# A Nanobody Against an Anti-Sigma Factor Antagonist

The starting design is a 122-residue nanobody that lays its three CDR loops and part of its framework across helices and neighboring loops of the target, an anti-sigma factor antagonist from Actinomycetota. Every complex here is modeled, so structures and binding outcomes are predictions, not measurements.

Target sequence: MDLRLDVSEQDGWSVLQVGGEIDVATAPRLREQLLKLVNDQRYSIVVDLEAVDFIDSTGLGVLIGARKRVRLHDGDVKLICTEPRIVKVFEITGLDQVFQIHPSLDDAVAG

Starting nanobody: QVQLQESGGGSVQAGGSLTLSCAASGYTGGIMSIGWFRQAPGKENEGVAAIIIGLDFITYADSVKGRFTISRDNAKDTVYLRMNSLKPEDTAIYYCASLLVDSRLRSNDVYWGQGTQVTVSS

Backbone model:
């Protein structure tokens, strides 16, 4: 069960690239990485979901929690996602009304 | 086999209220989310309200916040949309949709109801 996490930086945004499946077994590692960013006072976060094959409600809860935490500091969590199967999850749950979903990192950090 | 049955649509004057119901049946996996979408003539489908069941998290479109309330009856697998202070721009076909998650197959499947018409006149 592989969850791949890579952190980088662009234009003042912390970029977390995520690959694999986000579910109850892997979500704690994603939550821990997002908490590390917040604890380092990084409140502008892009989560890149382009390599994500599956996400469930536990994964959605991790993203919602991370956004809630950074919003206390006037920050945001933006998403990168183009795969229709994954984008549909955000559309049906209405989370496309909560998160900005961008087709690329350049779009996400442009501002 | 999965079926969503909408009811409660109709015609009302502006300022009126309606409550839509969506009854879900025939599913064998877990419902992750269920919600309401609408499509006005000549316009794209837009989300109205949804419940993420595992999180007890509710989303609303900005255009309906404060006027619409989504709720769920766990005992009957039924989701409701209470629509107050209706406006002519709320006129649309309202659809119930569900997102089913199968953790074993690692799949997310979307199922749609048939739609129910809501018409709001001046």
């Amino acid at each position: 069960m592989d969850l791949r996490l890579d952190v980088s930086e662009q234009d003042g945004w912390s970029v977390l690239q995520v690959g694999g499946e986000i579910d109850v077994a892997t979500a704690p590692r994603l939550r821990e990485q997002l908490l590390k960013l917040v604890n380092d006072q990084r409140y502008s976060i892009v989560v890149d979901l382009e390599a994500v094959d599956f996400i469930d409600s536990t994964g959605l809860g991790v993203l919602i929690g991370a956004r809630k935490r950074v919003r206390l500091h006037d920050g945001d969590v933006k998403l990168i996602c183009t795969e229709p199967r994954i984008v549909k999850v955000f559309e049906i749950t209405g989370l496309d009304q909560v998160f900005q979903i961008h087709p690329s990192l350049d779009d996400a950090v442009a501002g | 086999q999965v079926q969503l049955q909408e009811s409660g649509g109709g015609s009302v004057q502006a300022g009126g209220s309606l409550t839509l119901s969506c009854a879900a049946s025939g599913y064998t996996g877990g419902i992750m989310s269920i919600g309401w979408f609408r499509q006005a003539p000549g316009k794209e489908n837009e989300g109205v309200a949804a419940i993420i069941i595992g999180l007890d998290f509710i989303t609303y479109a900005d255009s309906v916040k404060g006027r619409f309330t989504i709720s769920r009856d766990n005992a009957k697998d039924t989701v409701y949309l209470r629509m107050n202070s209706l406006k002519p721009e709320d006129t649309a076909i309202y659809y119930c949709a569900s997102l089913l998650v199968d953790s074993r197959l690692r799949s997310n499947d979307v199922y749609w109801g048939q739609g129910t018409q809501v018409t709001v006149s001046s």

Numbering runs sequentially along each chain, without an antibody scheme. The binder's framework residues Phe37 and Trp112 join CDR3 residues Leu99 and Val110 around target Ile92. CDR2 covers target Leu60, Ile64 and Thr93 through Leu95, while Met32 in CDR1 rests against target Asp56, Ser57 and Leu60. CDR3 also reaches target Phe54 and the acidic pair Glu21 and Asp23.

Each round makes replacements in the baseline, the best binder so far.

## Around Target Ile92 and Thr93

What happens when Ser33Tyr/Val110Trp puts aromatic rings into CDR1 and CDR3? Predicted affinity falls sharply, and the starting design remains the baseline. Binder Ser33 originally touches target Thr93, and Val110 lies against target Lys88 and Ile92. The variant cannot be placed reliably, so its contacts are unknown. Crowding is a plausible cause, though neither ring can be singled out.

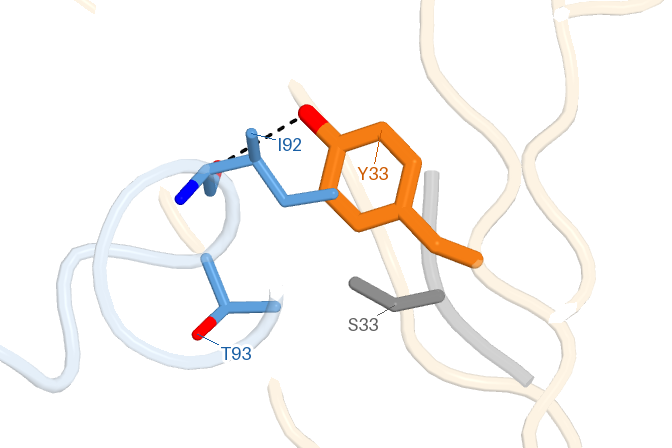
Ser33Tyr near target Ile92 and Thr93, with the old side chain gray, the new one orange and target residues blue. In every panel, a dashed line is a polar contact in that particular model; the description keeps to bonds found in a majority of the models.

How does Leu99Phe/Ser107Leu fare in CDR3? It is predicted to impair binding and is dropped. Phe99 meets target Val89 and Ile92 just as leucine does, while Leu107 loses serine's faint touch on target Phe54. Binder Arg106 gains a backbone hydrogen bond to target Arg85, but binder Asn108 leaves target Phe54 and Val89, suggesting an unfavorable shift of the loop.

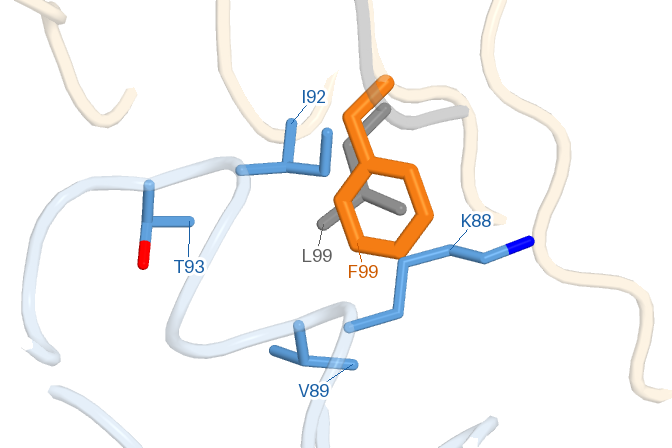
Leu99Phe beside target Lys88, Val89, Ile92 and Thr93.

## CDR2 and Target Ser57

What does Gly54Gln/Phe57Met do in CDR2? Predicted affinity holds about level, and the baseline stays. Where glycine only grazes target Ser57, glutamine rests against it and forms a hydrogen bond. Met57 keeps the ring's partners, target Ile64 and Leu95, and binder Val101 gains contact with target Asp56. An added hydrogen bond need not pay, since polar groups give up water to form it.

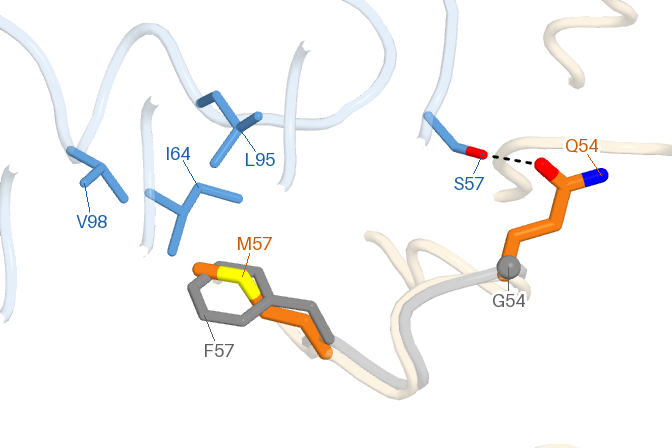
Gly54Gln/Phe57Met with target Ser57, Ile64, Leu95 and Val98.

And what of Ser33Ala/Gly54Arg? Predicted affinity rises, and this pair enters the baseline. Without the hydroxyl, binder residue 33 touches target Thr93 more lightly, and Arg54 only skims target Ser57, as glycine does. These contacts do not explain the gain, and neither replacement can claim it alone.

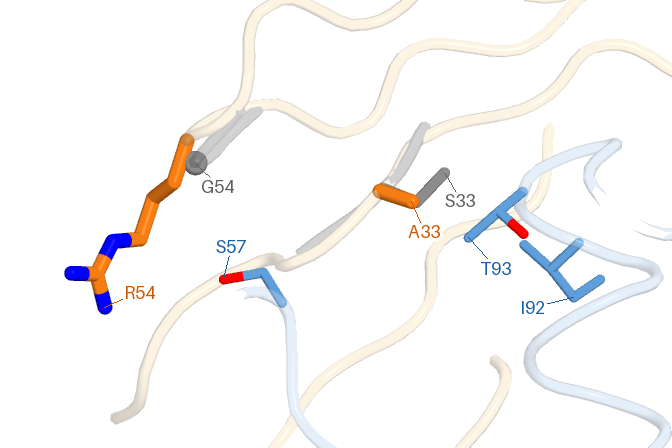
Ser33Ala/Gly54Arg with target Ser57, Ile92 and Thr93.

## The Acidic Loop and the Thr93 Backbone

What follows when Arg106Gly/Val110Arg removes one CDR3 arginine and introduces another? Predicted affinity decreases, so neither is kept. Glycine gives up the salt bridges to target Glu21 and Asp23 and the contact with target Phe54. Binder Val101 and Asn108 also leave that ring, and Asn108 loses the baseline's hydrogen bond to the target Ile55 backbone. Arg110 retains target Ile92 but not Lys88. Where the positive charge sits seems to matter.

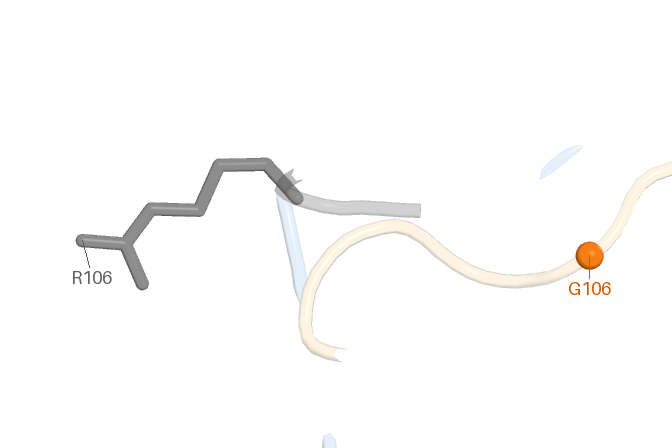
Arg106Gly, with the old binder overlaid on the new pose and no target residue near enough to draw.

Where does Met32Tyr/Thr59Leu take the design? Predicted affinity drops steeply, and the baseline stands. Tyr32 keeps methionine's partners and adds hydrogen bonds to the backbone of target Asp56 and Ser57. Leu59 extends from target Gly94 to Leu95 and Val98, but lacks the hydroxyl through which threonine bonds to the target Thr93 backbone. That loss may outweigh the additions, although tyrosine could carry its own cost.

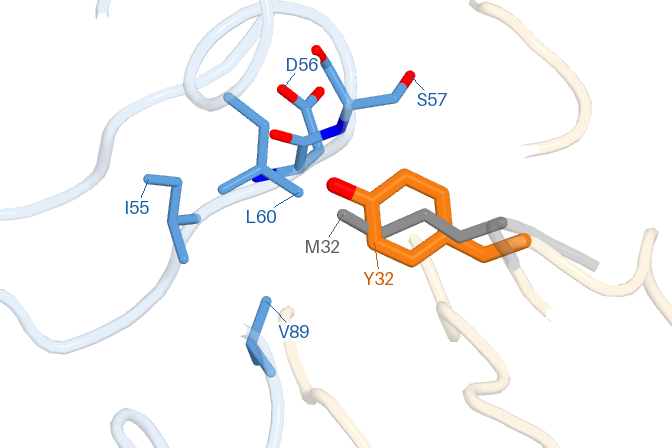
Met32Tyr among target Ile55, Asp56, Ser57, Leu60 and Val89.

What comes of Gly35Ala/Ser107Tyr? Predicted binding is essentially unchanged, and the pair is left behind. Alanine's methyl group firms up a marginal contact with target Ile92. Tyr107, for all its size, brushes target Phe54 as lightly as serine does, so this binder position appears peripheral.

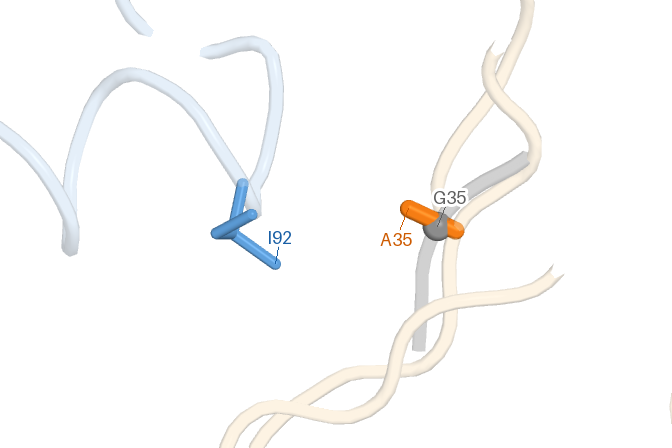
Gly35Ala next to target Ile92.

How does CDR2 respond to Ile52Gln/Thr59Gly? The pair is predicted to impair binding severely and is discarded. Gln52 keeps target Thr93 but loses isoleucine's contact with target Leu95, and Gly59 has neither threonine's hydrogen bond nor its contact with target Gly94. Binder Leu55 and Trp112 part from target Gly61 and Ile92, respectively. New contacts by binder Ala33 and Val101 apparently cannot compensate.

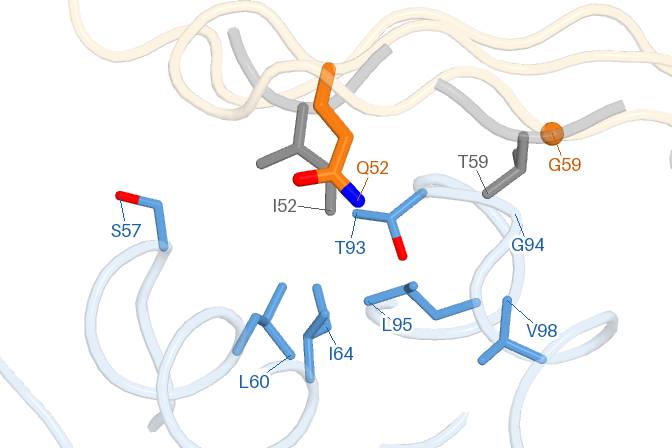
Ile52Gln/Thr59Gly with target residues including Thr93, Gly94 and Leu95.

What is the effect of Ala50Val/Arg106Asn? Predicted affinity falls, leaving the baseline in place. Val50 adds target Ile92 to alanine's contact with target Thr93. Asn106 hydrogen-bonds to target Glu21, but this shorter, neutral side chain forms no salt bridges and misses target Phe54. Both rounds that remove Arg106 lose ground, which suggests that its charge and reach are useful.

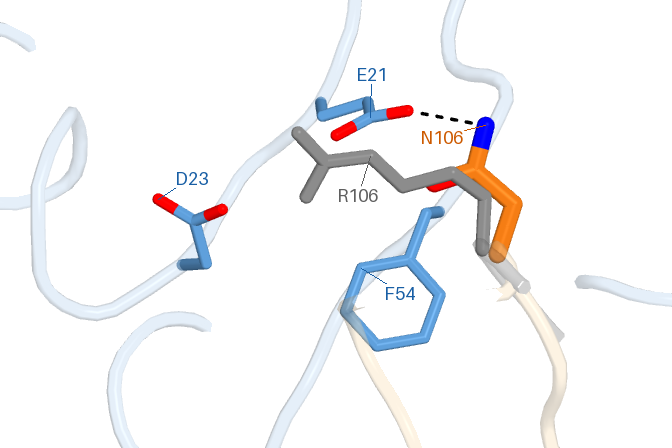
Arg106Asn with target Glu21, Asp23 and Phe54.

What if the pair is Ile52Ser/Thr59Leu? A large decrease in predicted affinity rules it out. Ser52 makes no lasting contact where isoleucine meets target Thr93 and Leu95, and Leu59 again trades the backbone hydrogen bond for nonpolar contacts. Despite some gains nearby, binder Met32, Leu55 and Trp112 lose target Asp56, Gly61 and Ile92, respectively. The original residues may help seat the whole binder.

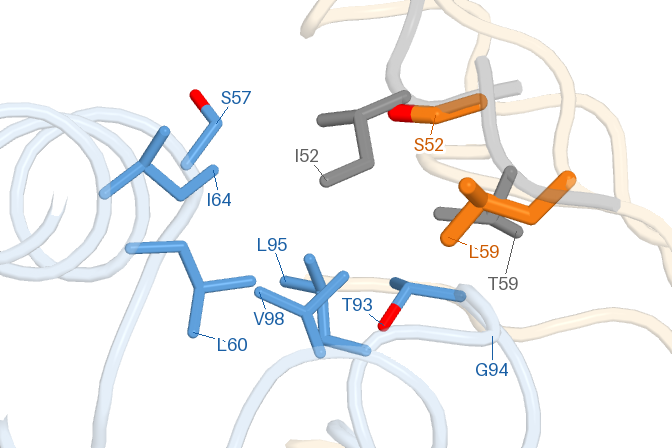
Ile52Ser/Thr59Leu with target residues including Thr93, Gly94, Leu95 and Val98.

## Around Target Phe54 and Asp56

Which way does Met32Leu/Asn108Tyr move things? Predicted affinity increases, and both replacements join the baseline. Tyr108 preserves asparagine's contacts with target Phe54 and Val89 and a hydrogen bond to the target Ile55 backbone, while also reaching target Arg85 and Ile86. Leu32 keeps target Asp56 but releases Ser57 and Leu60. A ring filling this partly nonpolar patch is an appealing explanation, though leucine may contribute.

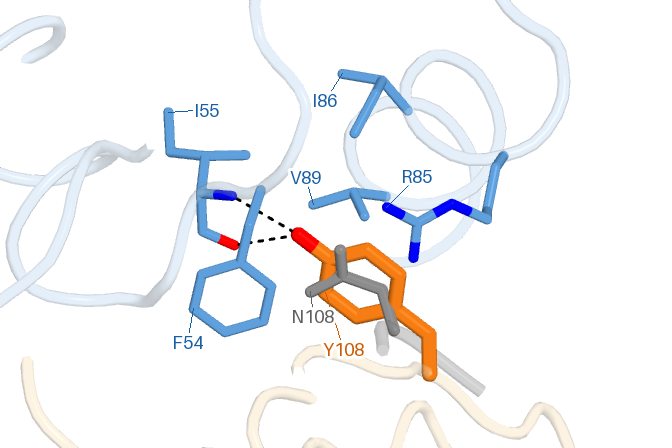
Asn108Tyr among target Phe54, Ile55, Arg85, Ile86 and Val89.

What does Ala33Ser/Leu105Arg bring? There is little change in predicted affinity, and the baseline holds. Serine and alanine both touch target Thr93, neither side chain at binder position 105 engages the target steadily, and binder Leu32 picks up target Leu60. Either small residue seems acceptable at position 33.

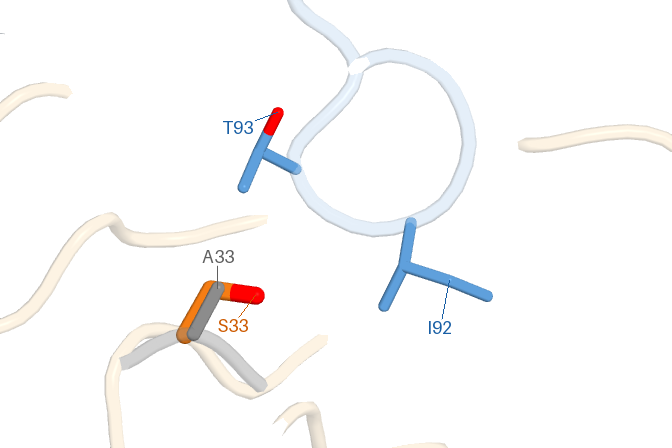
Ala33Ser beside target Ile92 and Thr93.

How about Leu32Lys/Phe57Met? Predicted affinity falls a long way, and the pair is set aside. Lys32 loses leucine's contact with target Asp56 and forms no salt bridge, despite the opposite charges. Met57 retains target Ile64 and Leu95. Because Phe57Met also appears in an earlier neutral round, suspicion falls on lysine, though it is not tested alone.

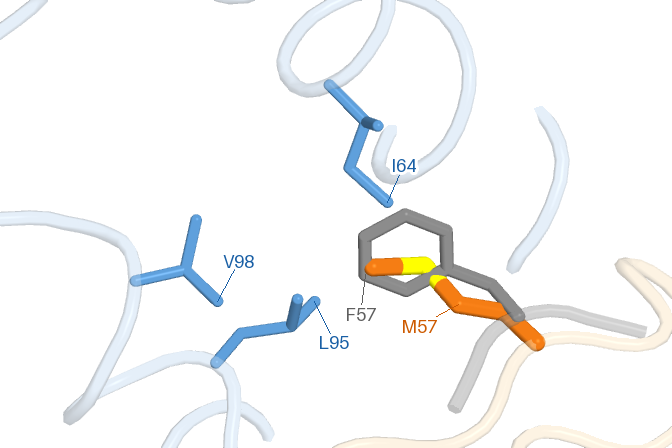
Phe57Met with target Ile64, Leu95 and Val98.

## The CDR2 and CDR3 Flanks

What results from Ile52Gly/Thr59Tyr? It is predicted to impair binding greatly and is not adopted. Gly52 surrenders target Thr93 and Leu95, while Tyr59 lies against target Gly94 and Gln97 without threonine's backbone hydrogen bond. Binder Leu32 slides from target Asp56 to Ser57, and binder Leu55 from target Gly61 to Ile64. Bulk at one position apparently does not restore the fit.

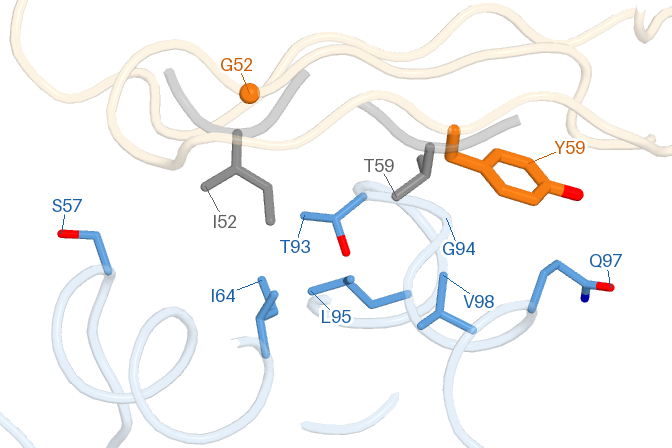
Ile52Gly/Thr59Tyr with target residues including Thr93, Gly94, Leu95 and Gln97.

How does Arg54Ala/Tyr108His compare? Predicted affinity stays about the same, so the baseline is retained. Binder residue 54 only grazes the target in either form. His108 keeps target Phe54, Val89 and the Ile55 hydrogen bond, loses target Arg85 and Ile86, and gains a backbone hydrogen bond to target Lys88. A smaller polar ring seems adequate, and Arg54 looks dispensable.

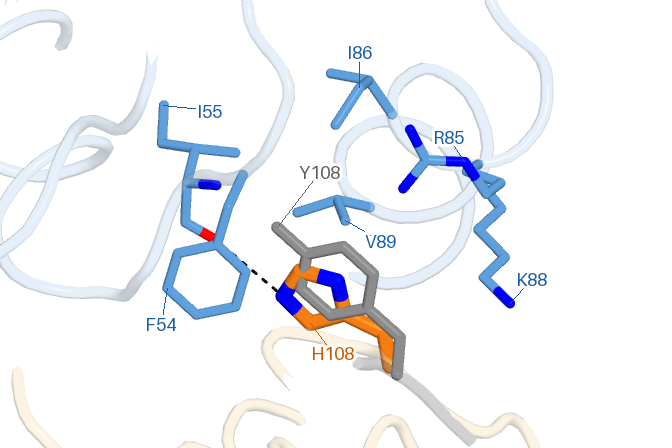
Tyr108His among target Phe54, Ile55, Arg85, Ile86, Lys88 and Val89.

What should we expect from Ala33Leu/Thr59Asn? Predicted affinity decreases sharply, and neither replacement is carried forward. Leu33 touches target Ile92 as well as Thr93. Asn59 bonds to the backbone of target Gly94 instead of Thr93, and binder Leu32 and Leu55 lose target Asp56 and Ser57, respectively. Crowding at position 33, the displaced hydrogen bond, or both could be responsible.

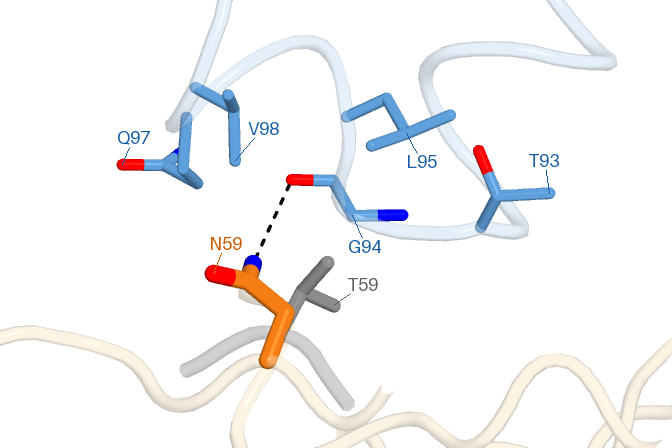
Thr59Asn with target Thr93, Gly94, Leu95, Gln97 and Val98.

And how does Leu32Glu/Phe57Tyr turn out? Predicted affinity hardly moves, and the baseline remains. Glu32 exchanges leucine's contact with target Asp56 for a hydrogen bond to target Ser57, while binder Tyr57 covers target Ile64 and Leu95 as phenylalanine does. Binder position 32 can evidently accommodate a charged residue, at least this acidic one in this pairing.

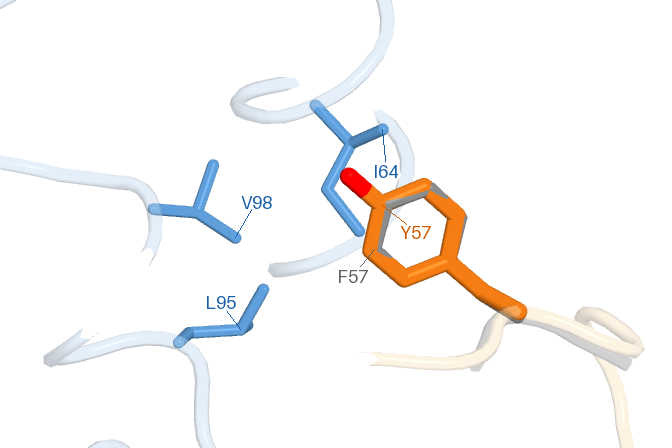
Phe57Tyr with target Ile64, Leu95 and Val98.

## The Whole Interface

The best design carries Met32Leu/Ser33Ala/Gly54Arg/Asn108Tyr. Its predicted binding is far better than that of the starting nanobody, and its interface is modeled with confidence.

Its sequence: QVQLQESGGGSVQAGGSLTLSCAASGYTGGILAIGWFRQAPGKENEGVAAIIIRLDFITYADSVKGRFTISRDNAKDTVYLRMNSLKPEDTAIYYCASLLVDSRLRSYDVYWGQGTQVTVSS

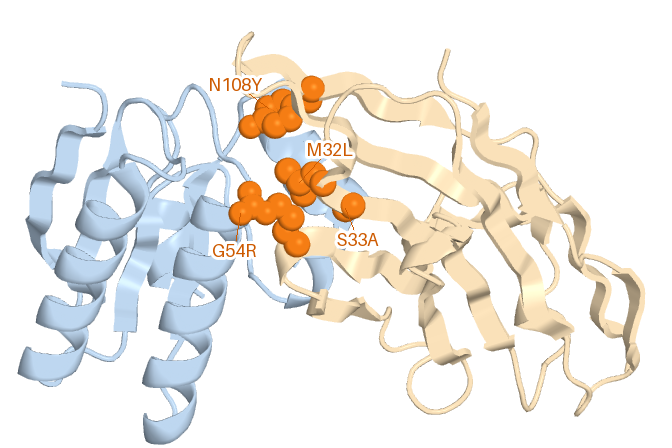
The final complex, with the target pale blue, the binder pale orange and side chains that differ from the start as orange spheres.

So what does this target want? In CDR2, the predictions favor nonpolar Ile52 against target Thr93 and Leu95, with Thr59 bonding to the target Thr93 backbone. Every round replacing Thr59 fares much worse, although each includes another replacement, and Ile52 is never changed without it. Binder position 57 appears to accept phenylalanine, tyrosine or probably methionine over target Ile64 and Leu95.

In CDR3, the predictions favor long, positive Arg106 at target Glu21 and Asp23, and a hydrogen-bonding ring, tyrosine or histidine, at position 108 beside target Phe54 and Val89. The best design also keeps nonpolar Phe37, Leu99, Val110 and Trp112 around target Ile92, a small residue at binder position 33, and leucine at 32, where glutamate also seems tolerated.

The modeled outcomes argue against bulk at binder position 33, lysine at 32, small or polar residues at 52, and giving up Thr59 or Arg106. Extra contacts elsewhere repeatedly fail to rescue predicted affinity once that backbone hydrogen bond or those salt bridges are gone.